A tryptophan flanked by phenylalanine, methionine and leucine marks the largely helical binding site on the target, the prophage integrase IntS.

Target sequence: MLTDAQCRAAKPREGIYRLNDYKGLYLEIKPNGIKAWRYRFKLNDKASWFALGDYPSVTLGEAREKCEAARKLVREGINPVQNRQIERIKREQDSANTFEAIAKEWLALKDWEEVTKKRRLDMLERVVFPSIGKLPVRQITPAHVLDILNKTVKRGAPTVAAEAKRTMSGVFEHAVATLRADTDPVWPVRKALPPNKTQHKRALSAEEVGQLLNDFDGHGGNFQTIKAFQLMWLTLSRPNESVQAEWVEFDLEKGLWTIPARRMKARREHVVPLPTQAVELLKAMHPITGHTKFVFPNRDDRQRPMADGKRPAIPI

Starting minibinder sequence: SREDEEIERQFQKLKRQFRDRYIDFYDYSKENGFSDDDLRALKRAYEKAMKKLEEMRRERMRRRREDN

The two are predicted to dock like this:
């Protein structure tokens, strides 16, 4: 076995020569004085050399570790020279598939007006590309995504953070669909942002949305159906969450709707801030159904919601 | 103008969102056995709301033309 002193003291000769360490590791001394680590291996009855780097940049200890890794490949029937070439080609392909390159390709394929594509690209150039634009898409992690989103929220732009999240997810889904990535790194952190309590900016104010909905005509059973739709719209809830809403879930003084975990698909309690129009809707409903468990009770059986997938109570 | 295009874009986005939410609720109602009267009332309410939204869009654009 070699010592570091032996590696250091080895002098160049007129021809190439080698010092044997252990298990096929050699130090090769060239006439120009370069000392190169070599692994001698045999695969399919053919002996070959595998380069492990130069002494002293690669120390004797490091050369032994690299040699053992190469020996493992040979035991598995893998040519370490070919394996290194394959990994180099893979890294070169990954380098060309940057987030920016794929994002621009994705935008070009969208059936959107050019002003919409430009607005999305401008957002990407400000918010996303500075951090990950030049990174190969396979190298982008959930941590990279989370950092972008958190920085955007911290500088006071939560609406932009939500847009960036959606746009990044679209680009990564395209990369996965075209076999240039394995997973969408946005998915693990998709719910890490706090809920936008003010909601995304809308073309209409909450009062204008309320005015838009005021023309709903309610007669008997139709009235509750329309109000349940209005509640679902105003709160961005699911249809079943609105239709099966219970009065105990609402705090109208604080403007909060707490949907218990048992009613949620994700089995987690969900707190929904109520816009003014939703509070007014519920206040208007309270004189009508406030004595029952449900905001929208079944017409024939007040102990059931308006719809629960079960038959009505027995007629007469 | 650029402002006109932005206002138009905002209204188109709102129309699409309202339609998608309506479809979700309509499909839920149909699958859960709401009466045909309920479904028709929901559709009429949706159509009335969409007509109102278009009127609001036209009024917003009319006011801009008058200001220019």
């Amino acid at each position: 076995m070699l010592t570091d002193a032996q590696c250091r003291a080895a002098k160049p000769r007129e021809g190439i020569y080698r010092l044997n360490d252990y298990k096929g590791l050699y130090l090769e001394i060239k006439p120009n004085g370069i000392k190169a680590w070599r692994y001698r291996f045999k695969l399919n009855d053919k002996a070959s050399w595998f380069a492990l780097g130069d002494y002293p940049s690669v120390t004797l200890g490091e050369a032994r570790e690299k040699c053992e890794a190469a020996r493992k490949l040979v035991r598995e029937g893998i040519n370490p020279v070919q394996n290194r070439q394959i990994e180099r080609i893979k890294r070169e392909q990954d380098s060309a598939n940057t987030f920016e390159a794929i994002a621009k390709e994705w935008l070009a394929l969208k059936d959107w007006e050019e002003v919409t594509k430009k607005r999305r690209l401008d957002m990407l150039e400000r918010v996303v590309f500075p951090s990950i634009g030049k990174l190969p898409v396979r190298q982008i992690t959930p941590a990279h995504v989370l950092d972008i989103l958190n920085k955007t929220v911290k500088r006071g732009a939560p609406t932009v953070a939500a847009e960036a999240k959606r746009t990044m997810s679209g680009v990564f889904e395209h990369a996965v669909a075209t076999l240039r990535a394995d997973t969408d790194p946005v998915w693990p952190v998709r719910k890490a942002l706090p809920p936008n309590k003010t909601q995304h900016k809308r073309a209409l104010s909450a009062e204008e949305v309320g005015q838009l909905l005021n023309d709903f005509d309610g007669h008997g059973g139709n009235f509750q159906t329309i109000k349940a739709f209005q509640l679902m719209w105003l709160t961005l809830s699911r249809p079943n969450e609105s239709v099966q809403a219970e009065w105990v879930e609402f705090d109208l003084e604080k403007g909060l709707w707490t949907i218990p975990a048992r009613r949620m698909k994700a089995r987690r309690e969900h707190v929904v801030p109520l816009p003014t129009q939703a509070v007014e809707l519920l206040k208007a409903m309270h004189p009508i159904t406030g004595h029952t468990k449900f905001v929208f009770p079944n017409r024939d059986d007040r102990q059931r919601p308006m719809a629960d997938g079960k038959r009505p109570a027995i007629p007469i | 103008s650029r402002e006109d295009e932005e206002i138009e874009r905002q209204f188109q986005k709102l129309k699409r969102q309202f339609r998608d939410r309506y479809i979700d609720f309509y499909d839920y109602s149909k699958e859960n056995g709401f009466s045909d009267d309920d479904l028709r009332a929901l559709k009429r309410a949706y159509e009335k709301a969409m007509k109102k939204l278009e009127e609001m869009r036209r009024e917003r654009m009319r006011r801009r033309r008058e200001d220019n």

The binder's 68 residues formed two helices joined by a loop. The first helix ran past target Trp233 and Phe229, and the second past target Leu212 and Phe216; all residues numbered above 68 belong to the target. Every structure here, and every gain, loss or tie, was computed rather than measured. Each variant was made from and compared with the parent, the best design at that point.

## Variant 1: Q17A and R21M

Against the parent, Q17A with R21M was predicted to leave binding about unchanged. On the first helix, Ala17 kept little of the glutamine's contact with target Trp233. Met21 lay against Met232, Trp233 and Leu236 as arginine had, but gave up hydrogen bonds to the backbone of Met232 and Ser237, and the binder shifted. Those bonds therefore seemed dispensable. The starting design remained the parent.

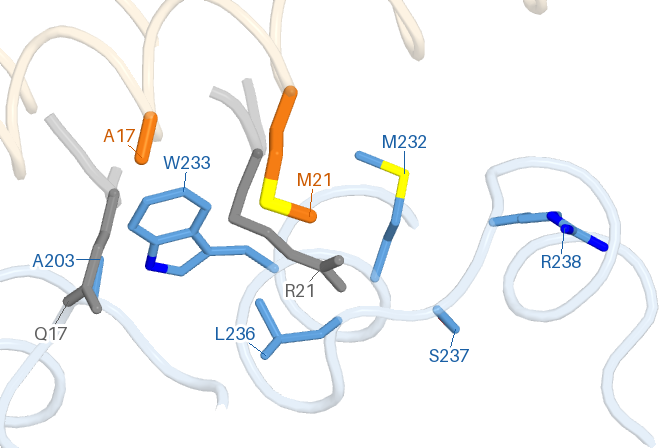
R21M and Q17A near target Met232, Trp233 and Leu236, with old side chains gray, new ones orange and target residues blue. Only one of the repeated predictions is pictured each time, with dashes for its possible hydrogen bonds; the text follows the consensus of the predictions, so the two can differ.

## Variant 2: Q10E and M61R

Q10E and M61R together had a neutral influence on modelled binding. Glu10 rested on target Ala203 just as the similarly shaped glutamine had, while position 61, on the second helix, made no lasting contact with either side chain. Binder Leu14 lost its contact with Trp233. Neither mutation was kept.

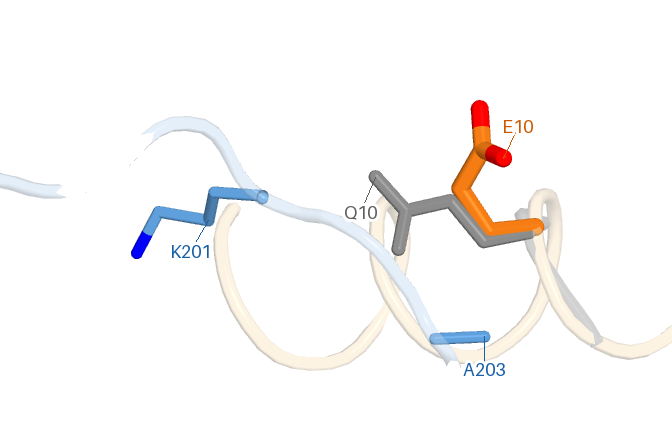
Q10E beside target Lys201 and Ala203, with the parent overlaid on the new pose.

## Variant 3: R21I and F34M

With R21I and F34M swapped in, the binder ended up far weaker in the prediction, and it could not be placed reliably. In the parent, Arg21 had lain along target Trp233, and the loop's Phe34 against Thr225, Met306 and Ala307. Short, branched isoleucine may lack the reach of arginine or methionine, and Met34 may replace a flat ring poorly, but the two effects could not be separated.

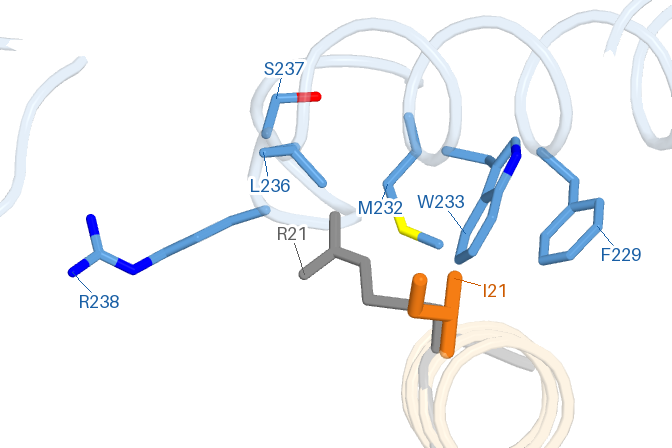
R21I laid onto the parent's pose, near target Met232, Trp233 and Leu236.

## Variant 4: R21W and Y46V

Relative to the parent, R21W with Y46V was predicted to make a poorer binder. No dependable pose emerged. A rigid indole may not fit where the flexible Arg21 had followed target Met232 and Leu236. Tyr46 had only grazed target Phe216, but valine is a weak helix former and could have unsettled the second helix.

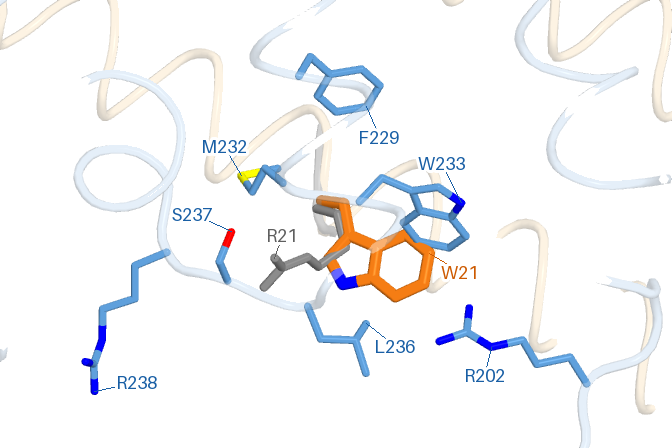
R21W laid onto the parent's pose, among target Met232, Trp233, Leu236 and Ser237.

## Variant 5: Q17D and R21M

Within the binding region, Q17D and R21M favored predicted binding, and this variant became the parent. Met21 again kept arginine's packing on target Met232, Trp233 and Leu236 without its hydrogen bonds, a reasonable match for that nonpolar patch. Asp17 touched Trp233 more lightly than glutamine had, and binder Asp38 gained packing on Asn222. Only position 17 distinguished this design from variant 1, so aspartate outdid alanine alongside Met21, although its own contacts did not show why.

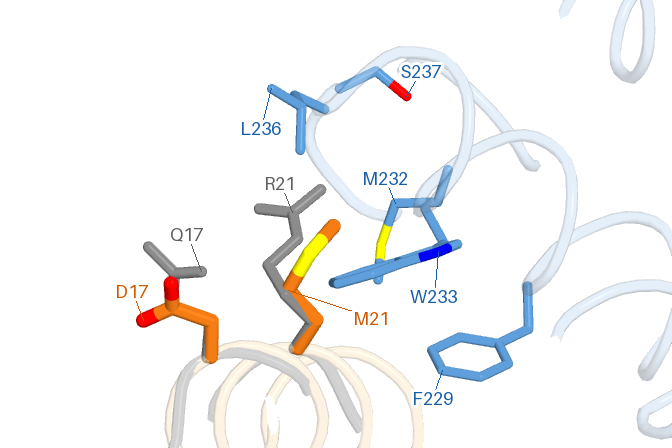
R21M and Q17D near target Met232, Trp233 and Leu236, with the previous parent overlaid on the new pose.

## Variant 6: E8L and F25I

Swapping in E8L and F25I left a far weaker predicted binder, with no trustworthy pose. Glu8 had made no steady contact, whereas Phe25, further along the first helix, had sat among target Ala228, Phe229, Met232, Pro239 and Val243. The likelier cause was that isoleucine could not fill this hydrophobic pocket as the ring did.

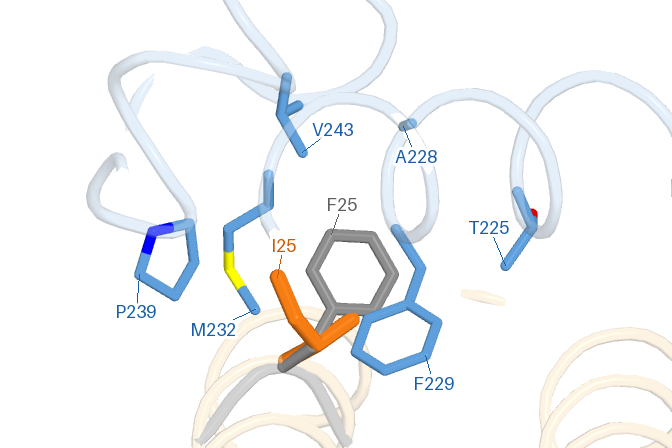
F25I laid onto the parent's pose, among target Phe229, Met232, Pro239 and Val243.

## Variant 7: F25W and S35F

Compared with the parent, F25W with S35F was predicted to bind far more poorly, and its position on the target was uncertain. Tryptophan retained the aromatic character of Phe25 but may have been too large for the pocket. Ser35 had no regular target contact, though a bulky replacement could also have disturbed the binder's loop.

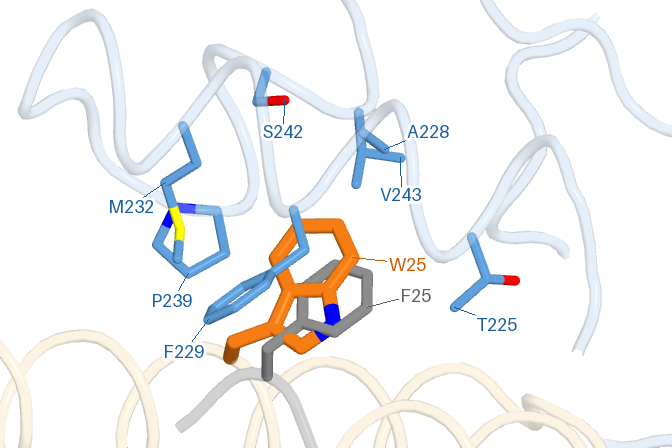
F25W with target Ala228, Phe229, Met232, Pro239 and Val243.

## Variant 8: E5D and Y22R

E5D and Y22R in the first helix strongly disfavored modelled binding, and no convincing pose was found. Glu5 had not engaged the target, but Tyr22 had leaned on target Phe229. Trading that aromatic contact for a charged group near a nonpolar surface was the more plausible source of the loss.

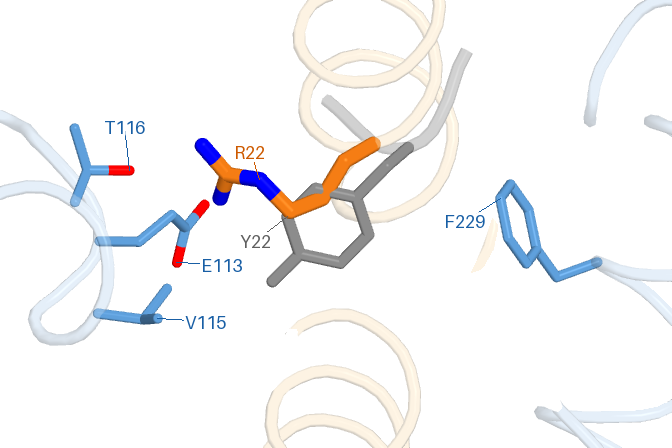
Y22R laid onto the parent's pose, with target Phe229, Glu113, Val115 and Thr116.

## Variant 9: F18A and F25Y

Once F18A and F25Y were swapped in, the binder was computed to be far weaker. Phe18 had bridged target Phe229 and Trp233, while alanine reached only Trp233. Tyr25 kept the pocket contacts and added packing on Thr225 and a hydrogen bond to its backbone. The binder shifted, however, losing the Leu14 contact with Trp233 and the Lys52 salt bridge to Asp215. The missing ring at 18, crowding by the hydroxyl at 25, or both could have been responsible.

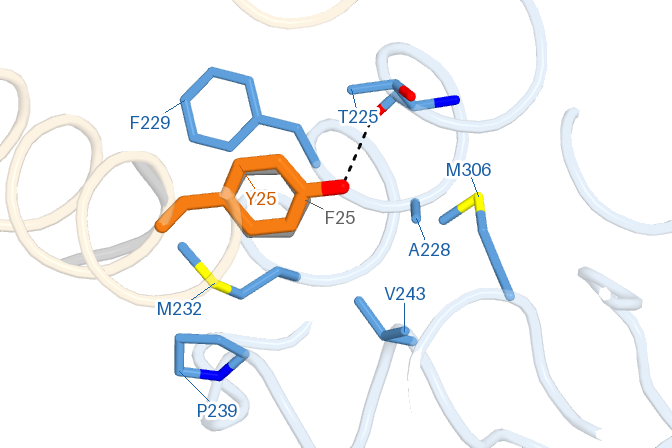
F25Y near target Thr225, Phe229 and Met232, with the parent overlaid on the new pose.

## Variant 10: F18V and D24L

Against the parent, F18V with D24L was predicted to leave a poorer binder. Val18, like alanine, met target Trp233 but not Phe229. Leu24 settled on Pro239, which aspartate had only brushed. As the binder moved, its Tyr22 also left Phe229, and Asp38 traded packing on Asn222 for contact with Thr225. Uncovering Phe229 probably cost more than the new contacts returned.

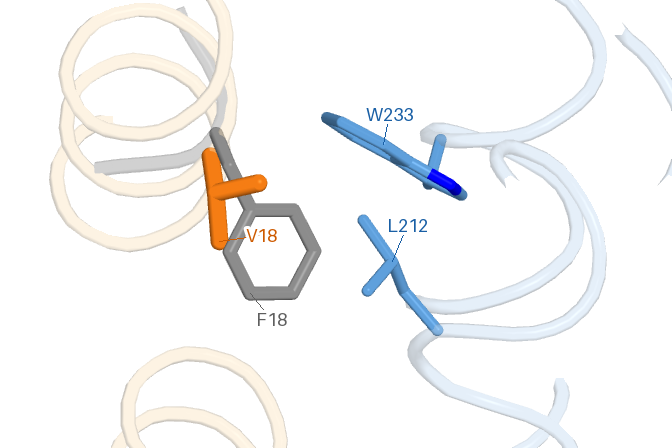
F18V near target Leu212 and Trp233, with the parent overlaid on the new pose.

## Variant 11: E6Y and A45D

The pair E6Y and A45D disfavored predicted binding. Tyr6 lost glutamate's faint contacts with target His200 and Lys201. On the second helix, Asp45 kept alanine's contact with Phe216, met Asp215 and hydrogen-bonded to the Gly218 backbone, but brought its charge close to target Asp217. Repulsion may explain the shifted pose, in which binder Gln10 and Phe11 lost their packing on Ala203, and Tyr22 left Phe229.

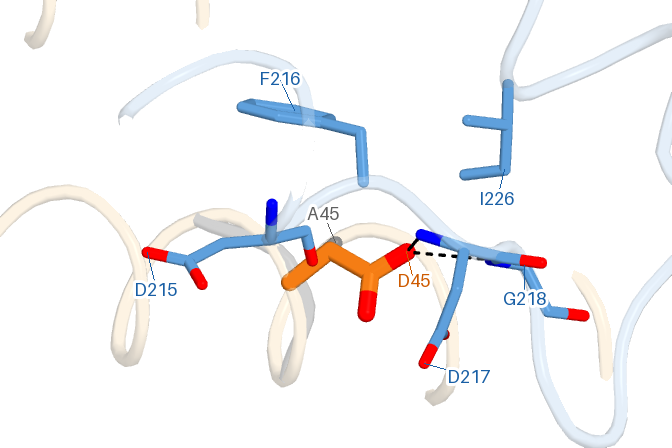
A45D near target Asp215, Phe216, Asp217 and Gly218, with the parent overlaid on the new pose.

## Variant 12: Q10E and Y28W

With Q10E and Y28W in place, the design was expected to bind much like the parent, and it was not kept. Glu10 lost glutamine's hydrogen bonds to the target backbone from Lys201 to Ala203. Trp28 covered Pro239, Asn240, Val243 and Ala307 as tyrosine had, suggesting room for a larger ring. A shift brought binder Met56 onto Gln211 but cost contacts from Phe11, Leu14 and Asn32.

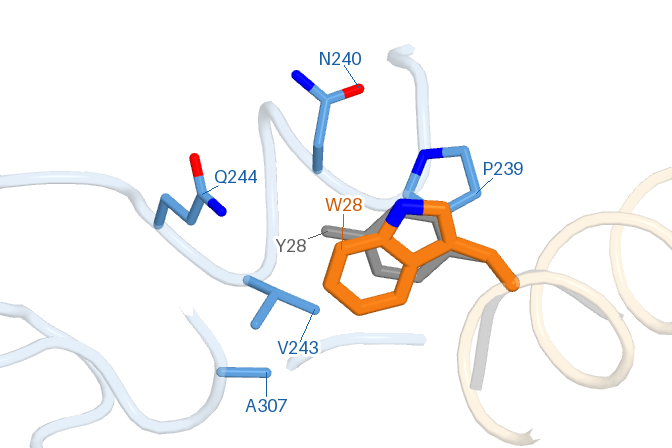
Y28W near target Pro239, Asn240, Val243 and Ala307, with the parent overlaid on the new pose.

## Variant 13: R2E and Q10R

Set against the parent, R2E with Q10R was predicted to make a better binder, and both mutations were carried forward. Position 2 had no steady contact before or after, and Arg10 merely skimmed target Ala203, without glutamine's backbone hydrogen bonds. The binder shifted, bringing Phe18 onto Val209 while Phe11, Asp38 and Arg60 lost contacts. These changes did not explain the gain, though glutamate near a helix's amino terminus can stabilize it.

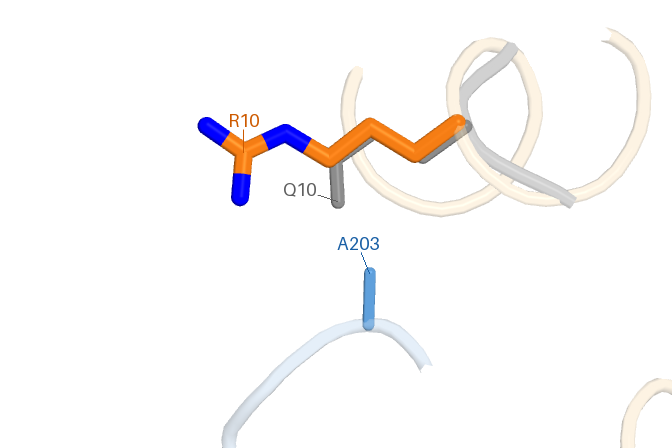
Q10R beside target Ala203, with the previous parent overlaid on the new pose.

## Variant 14: L14I and F34R

At the interface, L14I and F34R strongly disfavored computed binding. Leu14 had spanned target Leu204, Val209 and Trp233, but isoleucine held only Leu204. Arg34 hydrogen-bonded to Thr225 and the Met306 backbone, yet lost phenylalanine's packing on Thr225, Val243 and Ala307. In the altered pose, binder Tyr28 also bonded to Gln244. The new polar contacts apparently could not offset the lost nonpolar ones, though neither mutation was tested alone.

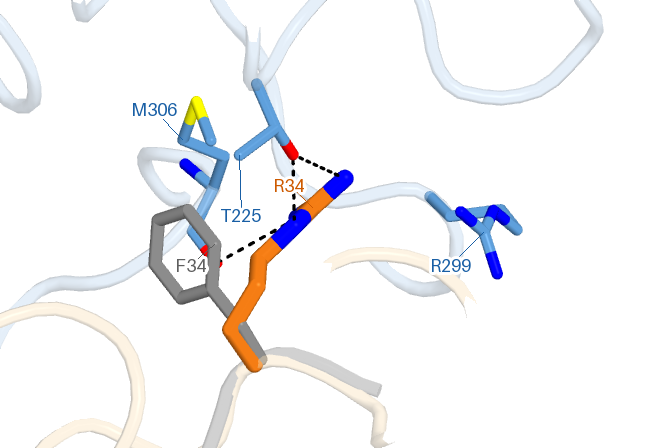
F34R near target Thr225, Arg299 and Met306, with the parent overlaid on the new pose.

## Variant 15: R10Q and R57H

Swapping in R10Q and R57H gave a stronger predicted binder, which became the parent. The restored Gln10 sat against target Ala203, which arginine had scarcely reached, and His57 on the second helix lightly touched Leu204, where Arg57 had made no lasting contact. A backbone hydrogen bond to target Asn222 passed from binder Asp38 to Asp37, while Asp38 formed a different hydrogen bond to it. Either mutation could have driven the gain.

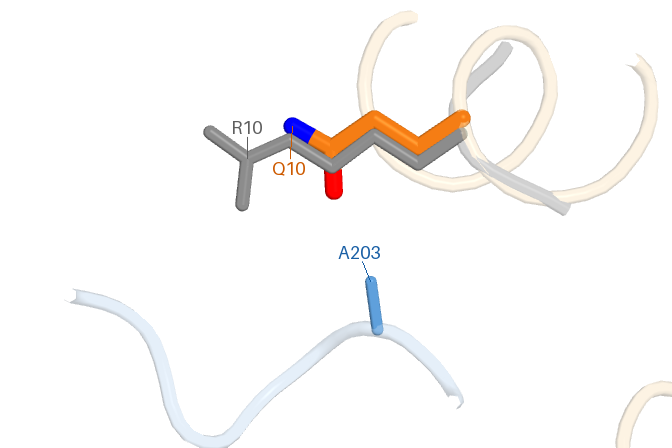
R10Q beside target Ala203, with the previous parent overlaid on the new pose.

## Variant 16: F34I and A41T

Against the parent, F34I with A41T was predicted to leave binding essentially unchanged, and neither was kept. Ile34 held target Met306 and Ala307 but lost Thr225, while Thr41 kept Asn222 but lost Phe216. The binder moved, and its Asp37 and Asp38 gave up their hydrogen bonds to Asn222. New contacts from binder Asn32, Leu42 and Arg60 may have compensated.

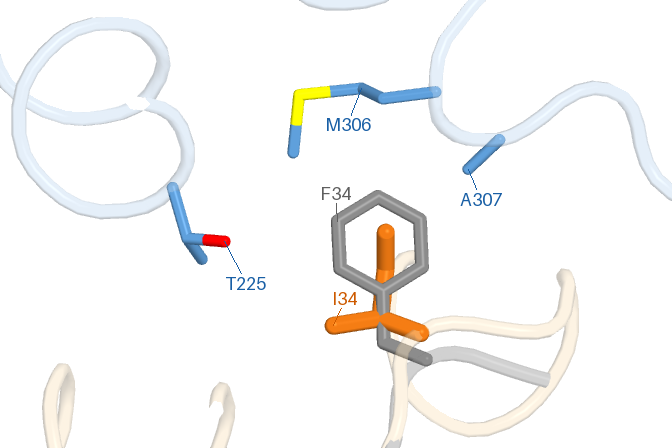
F34I near target Thr225, Met306 and Ala307, with the parent overlaid on the new pose.

## The final design

Variant 15 was the best overall, with the sequence: SEEDEEIERQFQKLKRDFRDMYIDFYDYSKENGFSDDDLRALKRAYEKAMKKLEEMHRERMRRRREDN

It differed from the start by R2E, Q17D, R21M and R57H, and was predicted to bind far better.

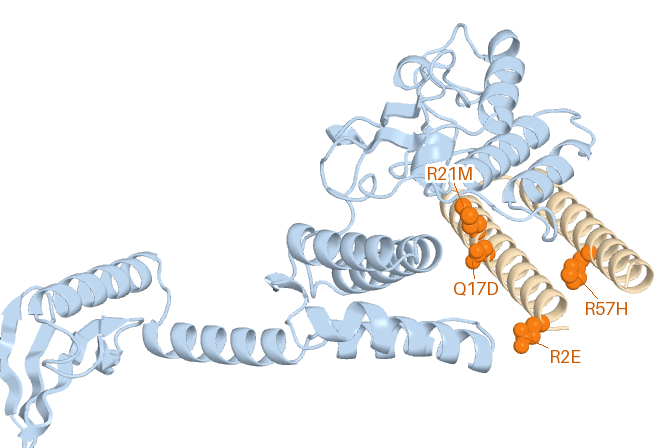
The final complex, with the target pale blue, the binder pale orange and side chains that differ from the start as orange spheres.

## What the target wants

The predictions favored a hydrophobic face on the binder's first helix: Leu14 against target Leu204, Val209 and Trp233, Phe18 across Phe229 and Trp233, Tyr22 on Phe229, and Phe25 in the pocket lined by Met232, Pro239 and Val243. Every variant altering one of these binder residues fared worse, although each carried a second mutation. Position 21 appeared to need a long, flexible side chain, with methionine doing best beside Asp17. Position 28 accepted tyrosine or tryptophan, and loop position 34 phenylalanine or isoleucine.

On the second helix, the favored design kept a small Ala45, laid Leu53 and Met56 on target Leu204 and Leu212, and made polar links from Asp37 and Asp38 to Asn222 and from Arg60 to Glu208. Gains also came with peripheral mutations, where position 10 showed no consistent preference.

The predictions argued against shrinking Phe18, resizing Phe25, placing isoleucine or tryptophan at 21, putting arginine at 22 or 34, or bringing an acid close to target Asp217. Added hydrogen bonds did not rescue variants that gave up central hydrophobic packing.